# Editing a nanobody against a Bifidobacterium Death-on-curing protein

The target is a Bifidobacterium protein, or possibly one domain of it, from the Death-on-curing family, which is best known for the toxins of bacterial toxin–antitoxin systems.

Target sequence: MTTSSRGYAPISMSDEEISMLVSSLMDIHREVVKERGFSLGARIPDVVRTQIEGRIESVILSSFGDHFGTTPADRFSDIFEQMAHFAYHMAKGHIFADGNKRTTMISCFSILKSEHIEITTQDAVEARENEVYIYIQQLVTGETGEKDFSDFLRTHSQKMASTEEFKRE

The binder is a nanobody of 118 residues. Both chains are numbered sequentially, without an antibody numbering scheme.

Starting nanobody: EVQLQESGGGLVQAGGSLRLSCAASGSISDAFFTGWYRQAPGKQREVVAVIFRDGEGVYVDSVKGRFTISRDNAKNTVYLQMNSLKPEDTAVYYCNVFFMRGEIYEEWGKGTLVTVSS

Computed backbone of the complex, before any changes:
């Protein structure tokens, strides 16, 4: 049983960081669907693209921004609860026609990695066999909840040492 | 494979209303979006309004507040309610469905003419 969640505190993002994350999620999705032989951005009207970006921004703000006078630290007990909230709304929101779950999974790994947190799962050949993907799918269908997903992330997490510290040892 | 047929176009005086319908030959409930475009004489086809799979409609600024897009999945039909019509709304109106399933797949209707006289 771990007795500390220090170093796993919820993160807050500035307006600039939120804008950059919106762009990153669009890029991640583009790569996710590229392996299926098409690109979303080349064929959709600007009004559609703007709406998609707004939906992503809304989810990011609800998870990582301040609202109603509260910070993420007021709303979430740790980063894993925060990430479960983010994953639920990203995947369930049907923001994209295809690739929502995979985009969500990769985004979660990317955000956690930026905080030096690695999630260890069983090796899987295909994305839909990955344990995190399966949890996200169950979130979307309602077979599991945010609490169960946050517990899974927490119990499979490892805080990584800094690159500078690793090189010295 | 899905075929689209628009109806409801015609001649109307400025300030009037029309309701366009687009009947699909099959289900459109899983389309990424469905919508209405228009093409005025000598101009490129432009988007007017789209409705997403979850039912949210979005509009270009020139029609916002005057036009309303809606969908009836049971009838495989998309509607465009056009109020407070202006002469600049004169165009051929086209229905479109946009799928993203392994590949981009679009279908277009043949269009219905809307003429708004001053």
């Amino acid at each position: 049983m771990t007795t500390s969640s220090r170093g796993y505190a919820p993160i807050s993002m500035s307006d600039e960081e939120i804008s950059m994350l919106v762009s990153s999620l669009m890029d991640i999705h583009r790569e996710v669907v590229k392996e299926r032989g098409f690109s979303l951005g080349a064929r959709i009207p600007d009004v559609v693209r703007t709406q998609i970006e707004g939906r992503i921004e809304s989810v990011i703000l609800s998870s990582f921004g301040d609202h109603f006078g509260t910070t993420p630290a007021d709303r979430f007990s740790d980063i894993f609860e925060q990430m479960a909230h983010f994953a639920y709304h990203m995947a369930k929101g049907h923001i994209f026609a295809d690739g929502n779950k995979r985009t969500t999974m990769i985004s979660c790994f990317s955000i956690l990695k930026s905080e030096h947190i690695e999630i260890t799962t069983q090796d899987a050949v295909e994305a839909r066999e990955n344990e995190v993907y399966i949890y996200i799918q169950q979130l979307v269908t309602g077979e599991t909840g945010e609490k169960d997903f946050s517990d899974f992330l927490r119990t499979h997490s490892q805080k990584m040492a800094s690159t500078e510290e690793f090189k010295r040892e | 494979e899905v075929q689209l047929q628009e109806s409801g176009g015609g001649l109307v005086q400025a300030g009037g209303s029309l309701r366009l319908s687009c009947a699909a030959s099959g289900s459109i409930s899983d389309a990424f979006f469905t919508g209405w475009y228009r093409q005025a004489p000598g101009k490129q086809r432009e988007v007017v309004a789209v409705i997403f799979r979850d039912g949210e409609g979005v509009y270009v600024d020139s029609v916002k507040g005057r036009f309303t897009i809606s969908r009836d999945n049971a009838k495989n039909t998309v509607y465009l309610q056009m109020n407070s019509l202006k002469p600049e709304d004169t165009a051929v109106y086209y229905c479109n469905v946009f799928f993203m399933r392994g590949e981009i797949y679009e279908e277009w209707g043949k269009g219905t003419l809307v003429t708004v006289s001053s």

The site on the target combines helical residues (V47, V48, Q51, I52 and R55) with loop residues (I44, P45 and H94 through D98). It offers a largely hydrophobic surface with some polar and charged groups. The nanobody meets it with its three binding loops, CDR1, CDR2 and CDR3, and a little of its framework.

Every structure and binding effect described here is a computed prediction, and none has been measured. Each candidate is made by editing the template, the best design so far, and is compared with it.

## 1. F33Y/G102L

The first candidate carries F33Y in CDR1 and G102L in CDR3, and it is predicted to bind worse than the starting design. In the template, binder F33 packs against target V48, while binder G102 only grazes target R36 and F38.

The candidate yields no reliable bound structure, so its new contacts are unknown. Tyrosine may bring a hydroxyl into a nonpolar spot, or leucine may crowd a turn that relies on glycine's flexibility. Because the edits arrive together, neither can be singled out, and both are dropped.

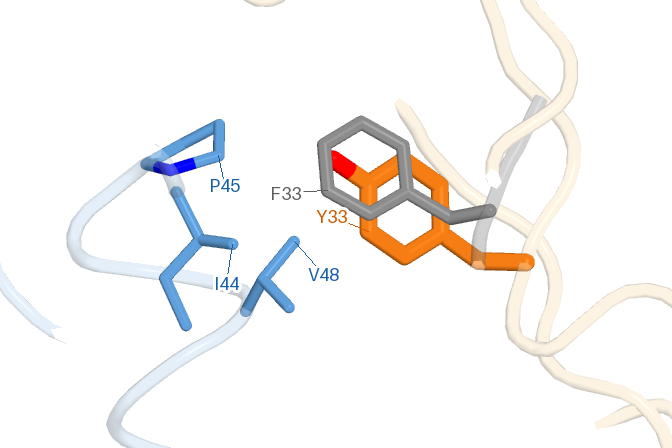
F33Y near target I44, P45 and V48, with the old side chain in gray, the new one in orange and target residues in blue. Throughout, dashed lines are the polar contacts of just the one model drawn; the text goes by what most predictions agree on, which may be fewer bonds.

## 2. F32M

F32M, a single edit in CDR1, is predicted to be deleterious. The template's F32 nestles among target L40, I52, F96 and A97, bridging the helix and the neighboring loops.

With methionine, the calculation cannot place the nanobody with confidence. Both side chains are hydrophobic, so the likely difference is shape: a flexible chain may fill this space less well than a flat, rigid ring. F32 stays.

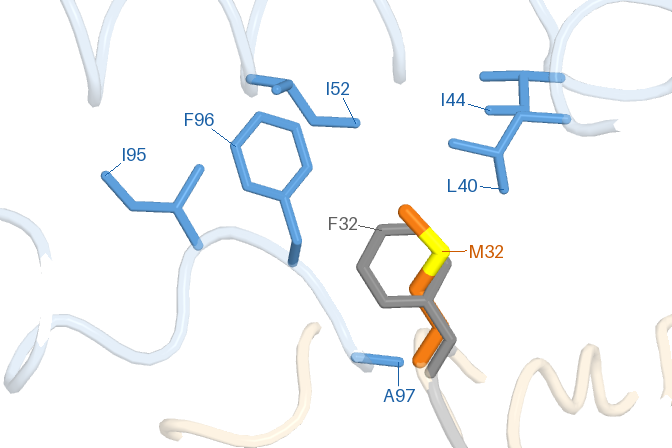
F32M among target L40, I44, I52, I95, F96 and A97.

## 3. G102N/I104V

With G102N/I104V, both in CDR3, the candidate ranks about level with the template. Binder position 102 remains at the margin, brushing target G37 and F38 as asparagine where glycine brushes R36 and F38. At binder position 104, isoleucine rests on target F38 and R43, and the shorter valine rests on S39 instead.

This part of the loop seems able to trade one peripheral contact for another at little cost. With nothing gained, the template is unchanged.

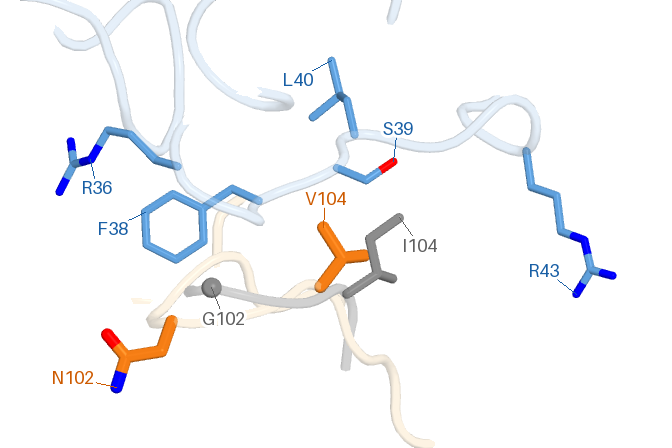
I104V and G102N beside target R36, F38, S39, L40 and R43.

## 4. V50T/G102R

The calculation disfavors V50T/G102R, which edits CDR2 and CDR3. In the template, binder V50 lies against target V48, and binder G102 makes only glancing contact with target R36 and F38.

No dependable binding arrangement emerges for the candidate. Threonine has nearly the shape of valine but swaps a methyl for a hydroxyl, which is costly to bury without a partner. Arginine adds bulk and positive charge near target R36. Either could be responsible, and neither is kept.

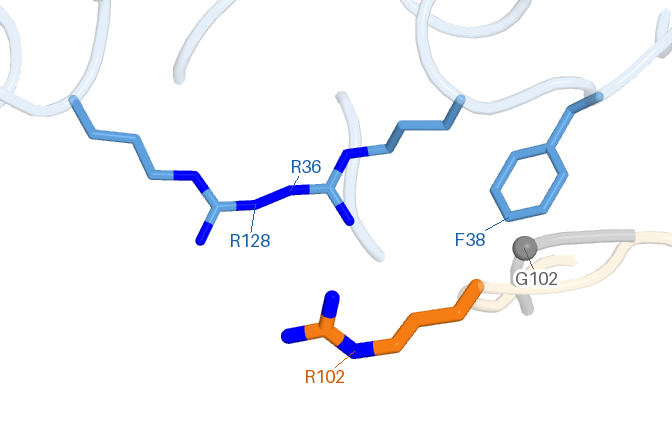
G102R with target R36, F38 and R128.

## 5. F52S/V58L

F52S/V58L changes two hydrophobic residues of CDR2, and the candidate ranks worse. Binder F52 normally lies across target V48, Q51 and R55, while binder V58 covers target V47 and Q51. Together they shield much of one face of the helix.

The candidate's position on the target is uncertain. Replacing a ring with a small polar serine plausibly leaves a gap, although the longer leucine could also fit poorly. The template keeps F52 and V58.

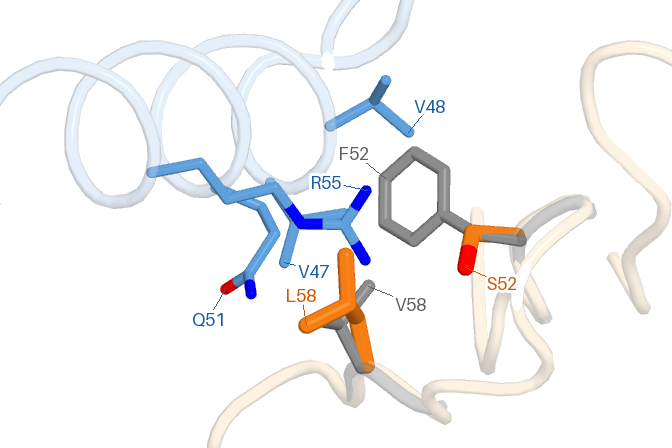
V58L and F52S, with the candidate laid onto the template's pose, beside target V47, V48, Q51 and R55.

## 6. E56H/E103I

When E56H in CDR2 is paired with E103I in CDR3, predicted binding is worse. The template's E56 forms a hydrogen bond with target Q51 and a salt bridge with target R55. Its E103 has only a faint contact with target F38.

Again there is no trustworthy model of the complex. Histidine's ring may sit awkwardly between target Q51 and R55, or isoleucine may disturb CDR3, and the pair removes two negative charges. The cause remains open, and both glutamates stay.

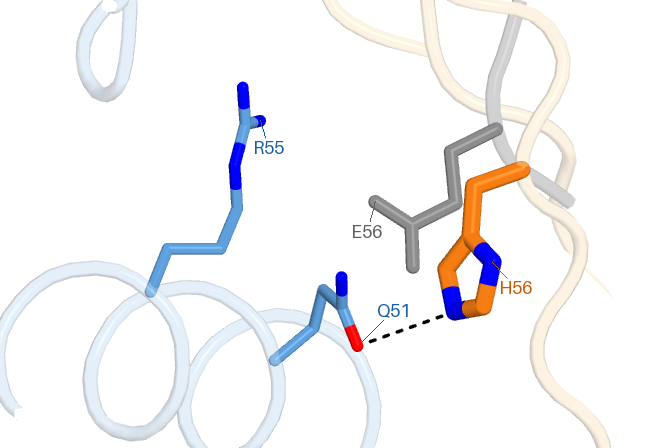
E56H next to target Q51 and R55.

## 7. R53Q/Y105T

With R53Q in CDR2 and Y105T in CDR3, the modelled interface improves. Binder R53 just reaches target H94, whereas the glutamine has no lasting contact with the target. Binder position 105 has none as either tyrosine or threonine.

The contacts do not explain the gain. Removing a positive charge or altering loop conformation might help, but neither edit is tested alone. Both enter the template.

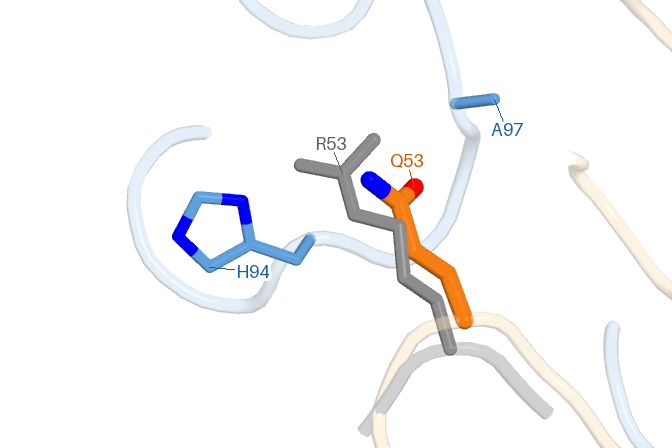
R53Q near target H94 and A97.

## 8. E56L/I104L

E56L/I104L, in CDR2 and CDR3, is predicted to be neutral. Leucine at binder position 56 gives up the hydrogen bond to target Q51 and the salt bridge to target R55, and packs against Q51 instead. At binder position 104, isoleucine touches target R43 in the current template, while leucine reaches both F38 and R43.

The polar contacts of E56 therefore appear replaceable, at least in this combination. An exposed salt bridge competes with water and often contributes less than it seems to, and the new packing may offset its loss. The template retains E56 and I104.

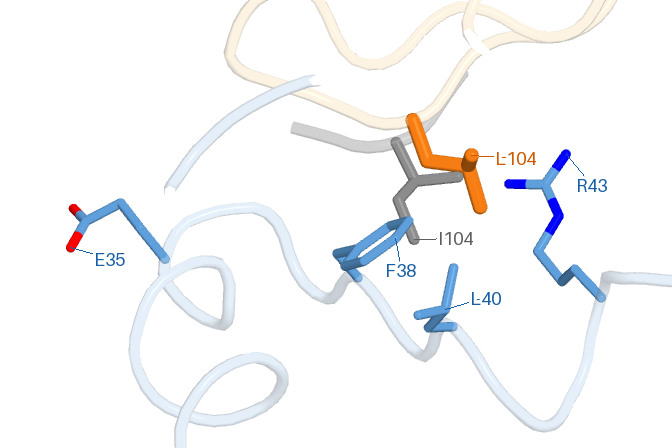
I104L beside target E35, F38, L40 and R43.

## 9. G57P/F99W

G57P/F99W, another pairing of CDR2 and CDR3 edits, is favored by the calculation. Neither binder position makes a persistent contact with the target, before or after, so the benefit is presumably indirect.

Proline restricts the backbone and could steady CDR2 between the contact residues E56 and V58. Tryptophan could support CDR3 through packing within the nanobody. These are possibilities that the paired result cannot separate, and both edits are carried forward.

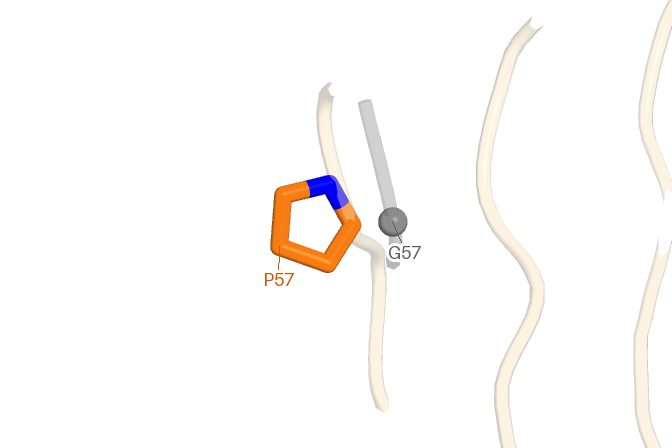
G57P in the binder, with no target residue close enough to be drawn.

## 10. M100G

The CDR3 edit M100G is predicted to bind far better. The template's methionine packs against target H29, F38, A97 and D98, while glycine only skims A97 and D98.

The surroundings change as well. Binder F32 gains contact with target I95 and binder R101 settles against target D98, although binder I104 leaves target F38. A reasonable inference is that methionine acts as a wedge, and that removing it, or freeing the backbone, lets the nanobody seat better on the target loop. A side chain with many contacts can still be a hindrance. G100 joins the template.

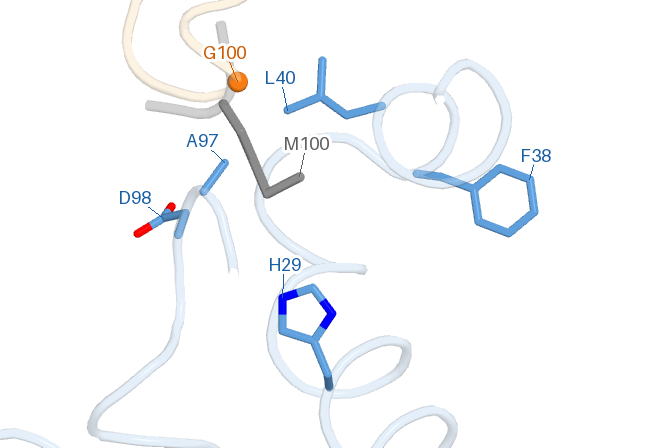
M100G with target H29, F38, L40, A97 and D98.

## 11. F98K

After F98K in CDR3, the modelled interface deteriorates sharply. Binder F98 packs against target I44, but lysine loses that contact and only grazes target R43. Binder R101 also comes away from target D98. New contacts, from binder F52 to target I52 and from binder I104 to target F38, do not make up the difference.

Lysine probably suits this spot poorly because it replaces a hydrophobic ring with a positive charge, close to a target arginine. F98 is retained.

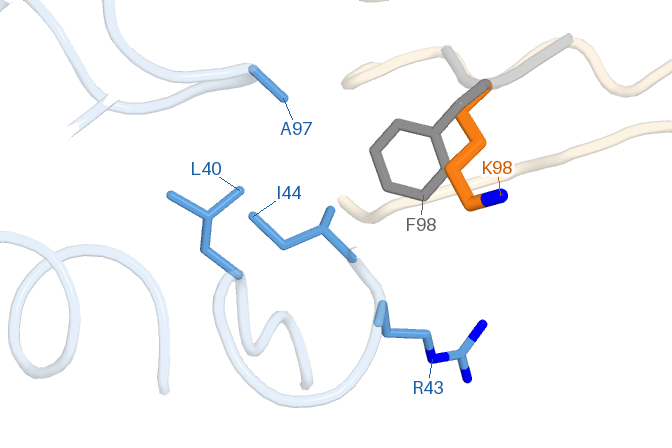
F98K near target L40, R43, I44 and A97.

## 12. F33L/F52E

The candidate with F33L in CDR1 and F52E in CDR2 ranks far worse. In the template, both phenylalanines press on target V48, and F52 extends to target Q51 and R55.

The calculation finds no convincing placement for this candidate. Glutamate might seem a good partner for target R55, but it would also put a charge against V48, while leucine offers less surface than the ring it replaces. The result is consistent with a need for hydrophobic cover here, though it does not apportion the loss. Both edits are discarded.

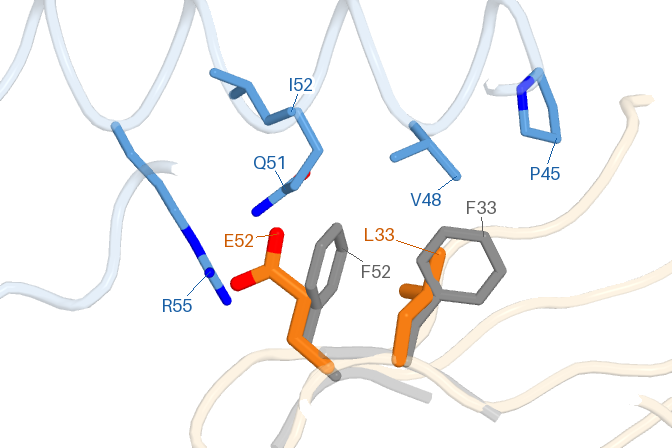
F52E and F33L, with the candidate laid onto the template's pose, beside target P45, V48, Q51, I52 and R55.

## 13. G100V

G100V in CDR3 is predicted to be strongly deleterious. Valine packs against target A97, which glycine only skims, and contacts appear from binder F98 to target R43 and from binder I104 to target L40 and R43. However, binder F32 loses target I95 and binder R101 loses target D98.

These lost contacts are the ones that appear when methionine gives way to glycine. Both larger residues thus seem to prevent the same seating, through bulk or backbone restriction. The template keeps G100.

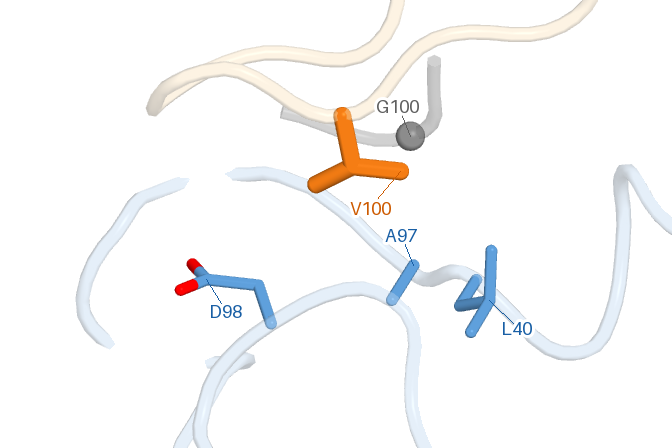
G100V beside target L40, A97 and D98.

## 14. V50L

V50L in CDR2 leaves predicted binding essentially unchanged. Valine packs against target V48, whereas leucine lightly touches target P45 and V48. Binder F98 also loses its packing on target I44.

The position apparently tolerates a somewhat larger hydrophobic residue without profiting from it. The result also suggests that the penalty for F98K involves more than losing the I44 contact. V50 stays.

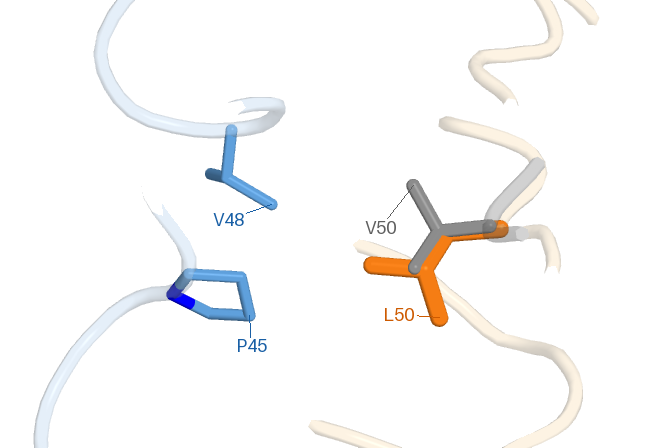
V50L next to target P45 and V48.

## 15. R101G

The calculation neither favors nor disfavors R101G in CDR3. Arginine packs against target D98, and glycine keeps only a slight contact there. Meanwhile, binder Q53 gains a hydrogen bond to target H94, and binder E106 forms a salt bridge with target R43.

These gains may compensate, or the arginine may simply contribute little. Either way, the advantage of glycine at binder position 100 seems unlikely to rest on the R101 contact alone. The template is unchanged.

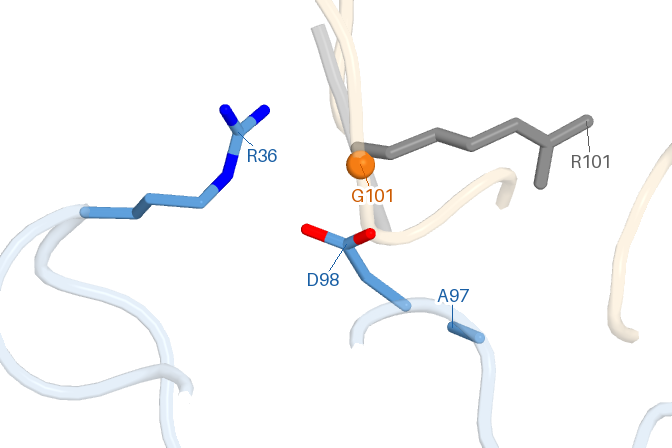
R101G near target R36, A97 and D98.

## The resulting design

The best design comes from candidate 10 and carries R53Q/G57P/F99W/M100G/Y105T. It is predicted to bind far better than the starting nanobody, and its interface is modelled with confidence.

Final nanobody: EVQLQESGGGLVQAGGSLRLSCAASGSISDAFFTGWYRQAPGKQREVVAVIFQDGEPVYVDSVKGRFTISRDNAKNTVYLQMNSLKPEDTAVYYCNVFWGRGEITEEWGKGTLVTVSS

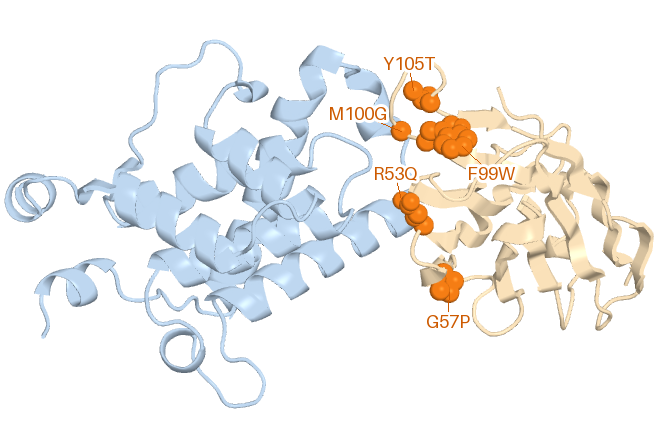
The whole final complex, with the target in pale blue, the binder in pale orange and side chains that differ from the start as orange spheres.

## What the predictions favor for this target

The predictions favor a hydrophobic, aromatic center. Binder F32 fits against target I52, I95, F96 and A97, and binder F98 meets target I44; methionine at the first and lysine at the second are each disfavored on their own. Binder F33, V50 and F52 cover target V48, and binder V58 lies on target V47 and Q51. Leucine is tolerated at position 50, but the case for keeping the other three rests on paired edits. The binder's framework extends the patch, with Y37 and V47 on target P45 and V60 on target V47.

At the rim, binder D54 and E56 pair with target R55, although leucine can stand in for E56 when accompanied by I104L. Binder positions 101 and 104 also accept some change. Away from steady contact, the pairs R53Q/Y105T and G57P/F99W are favored for reasons the contacts leave unexplained.

Near target A97 and D98, the predictions strongly favor glycine at binder position 100 over methionine or valine. They argue for leaving room there, keeping the rings that meet the target's hydrophobic surface, and avoiding polar or charged replacements in that center.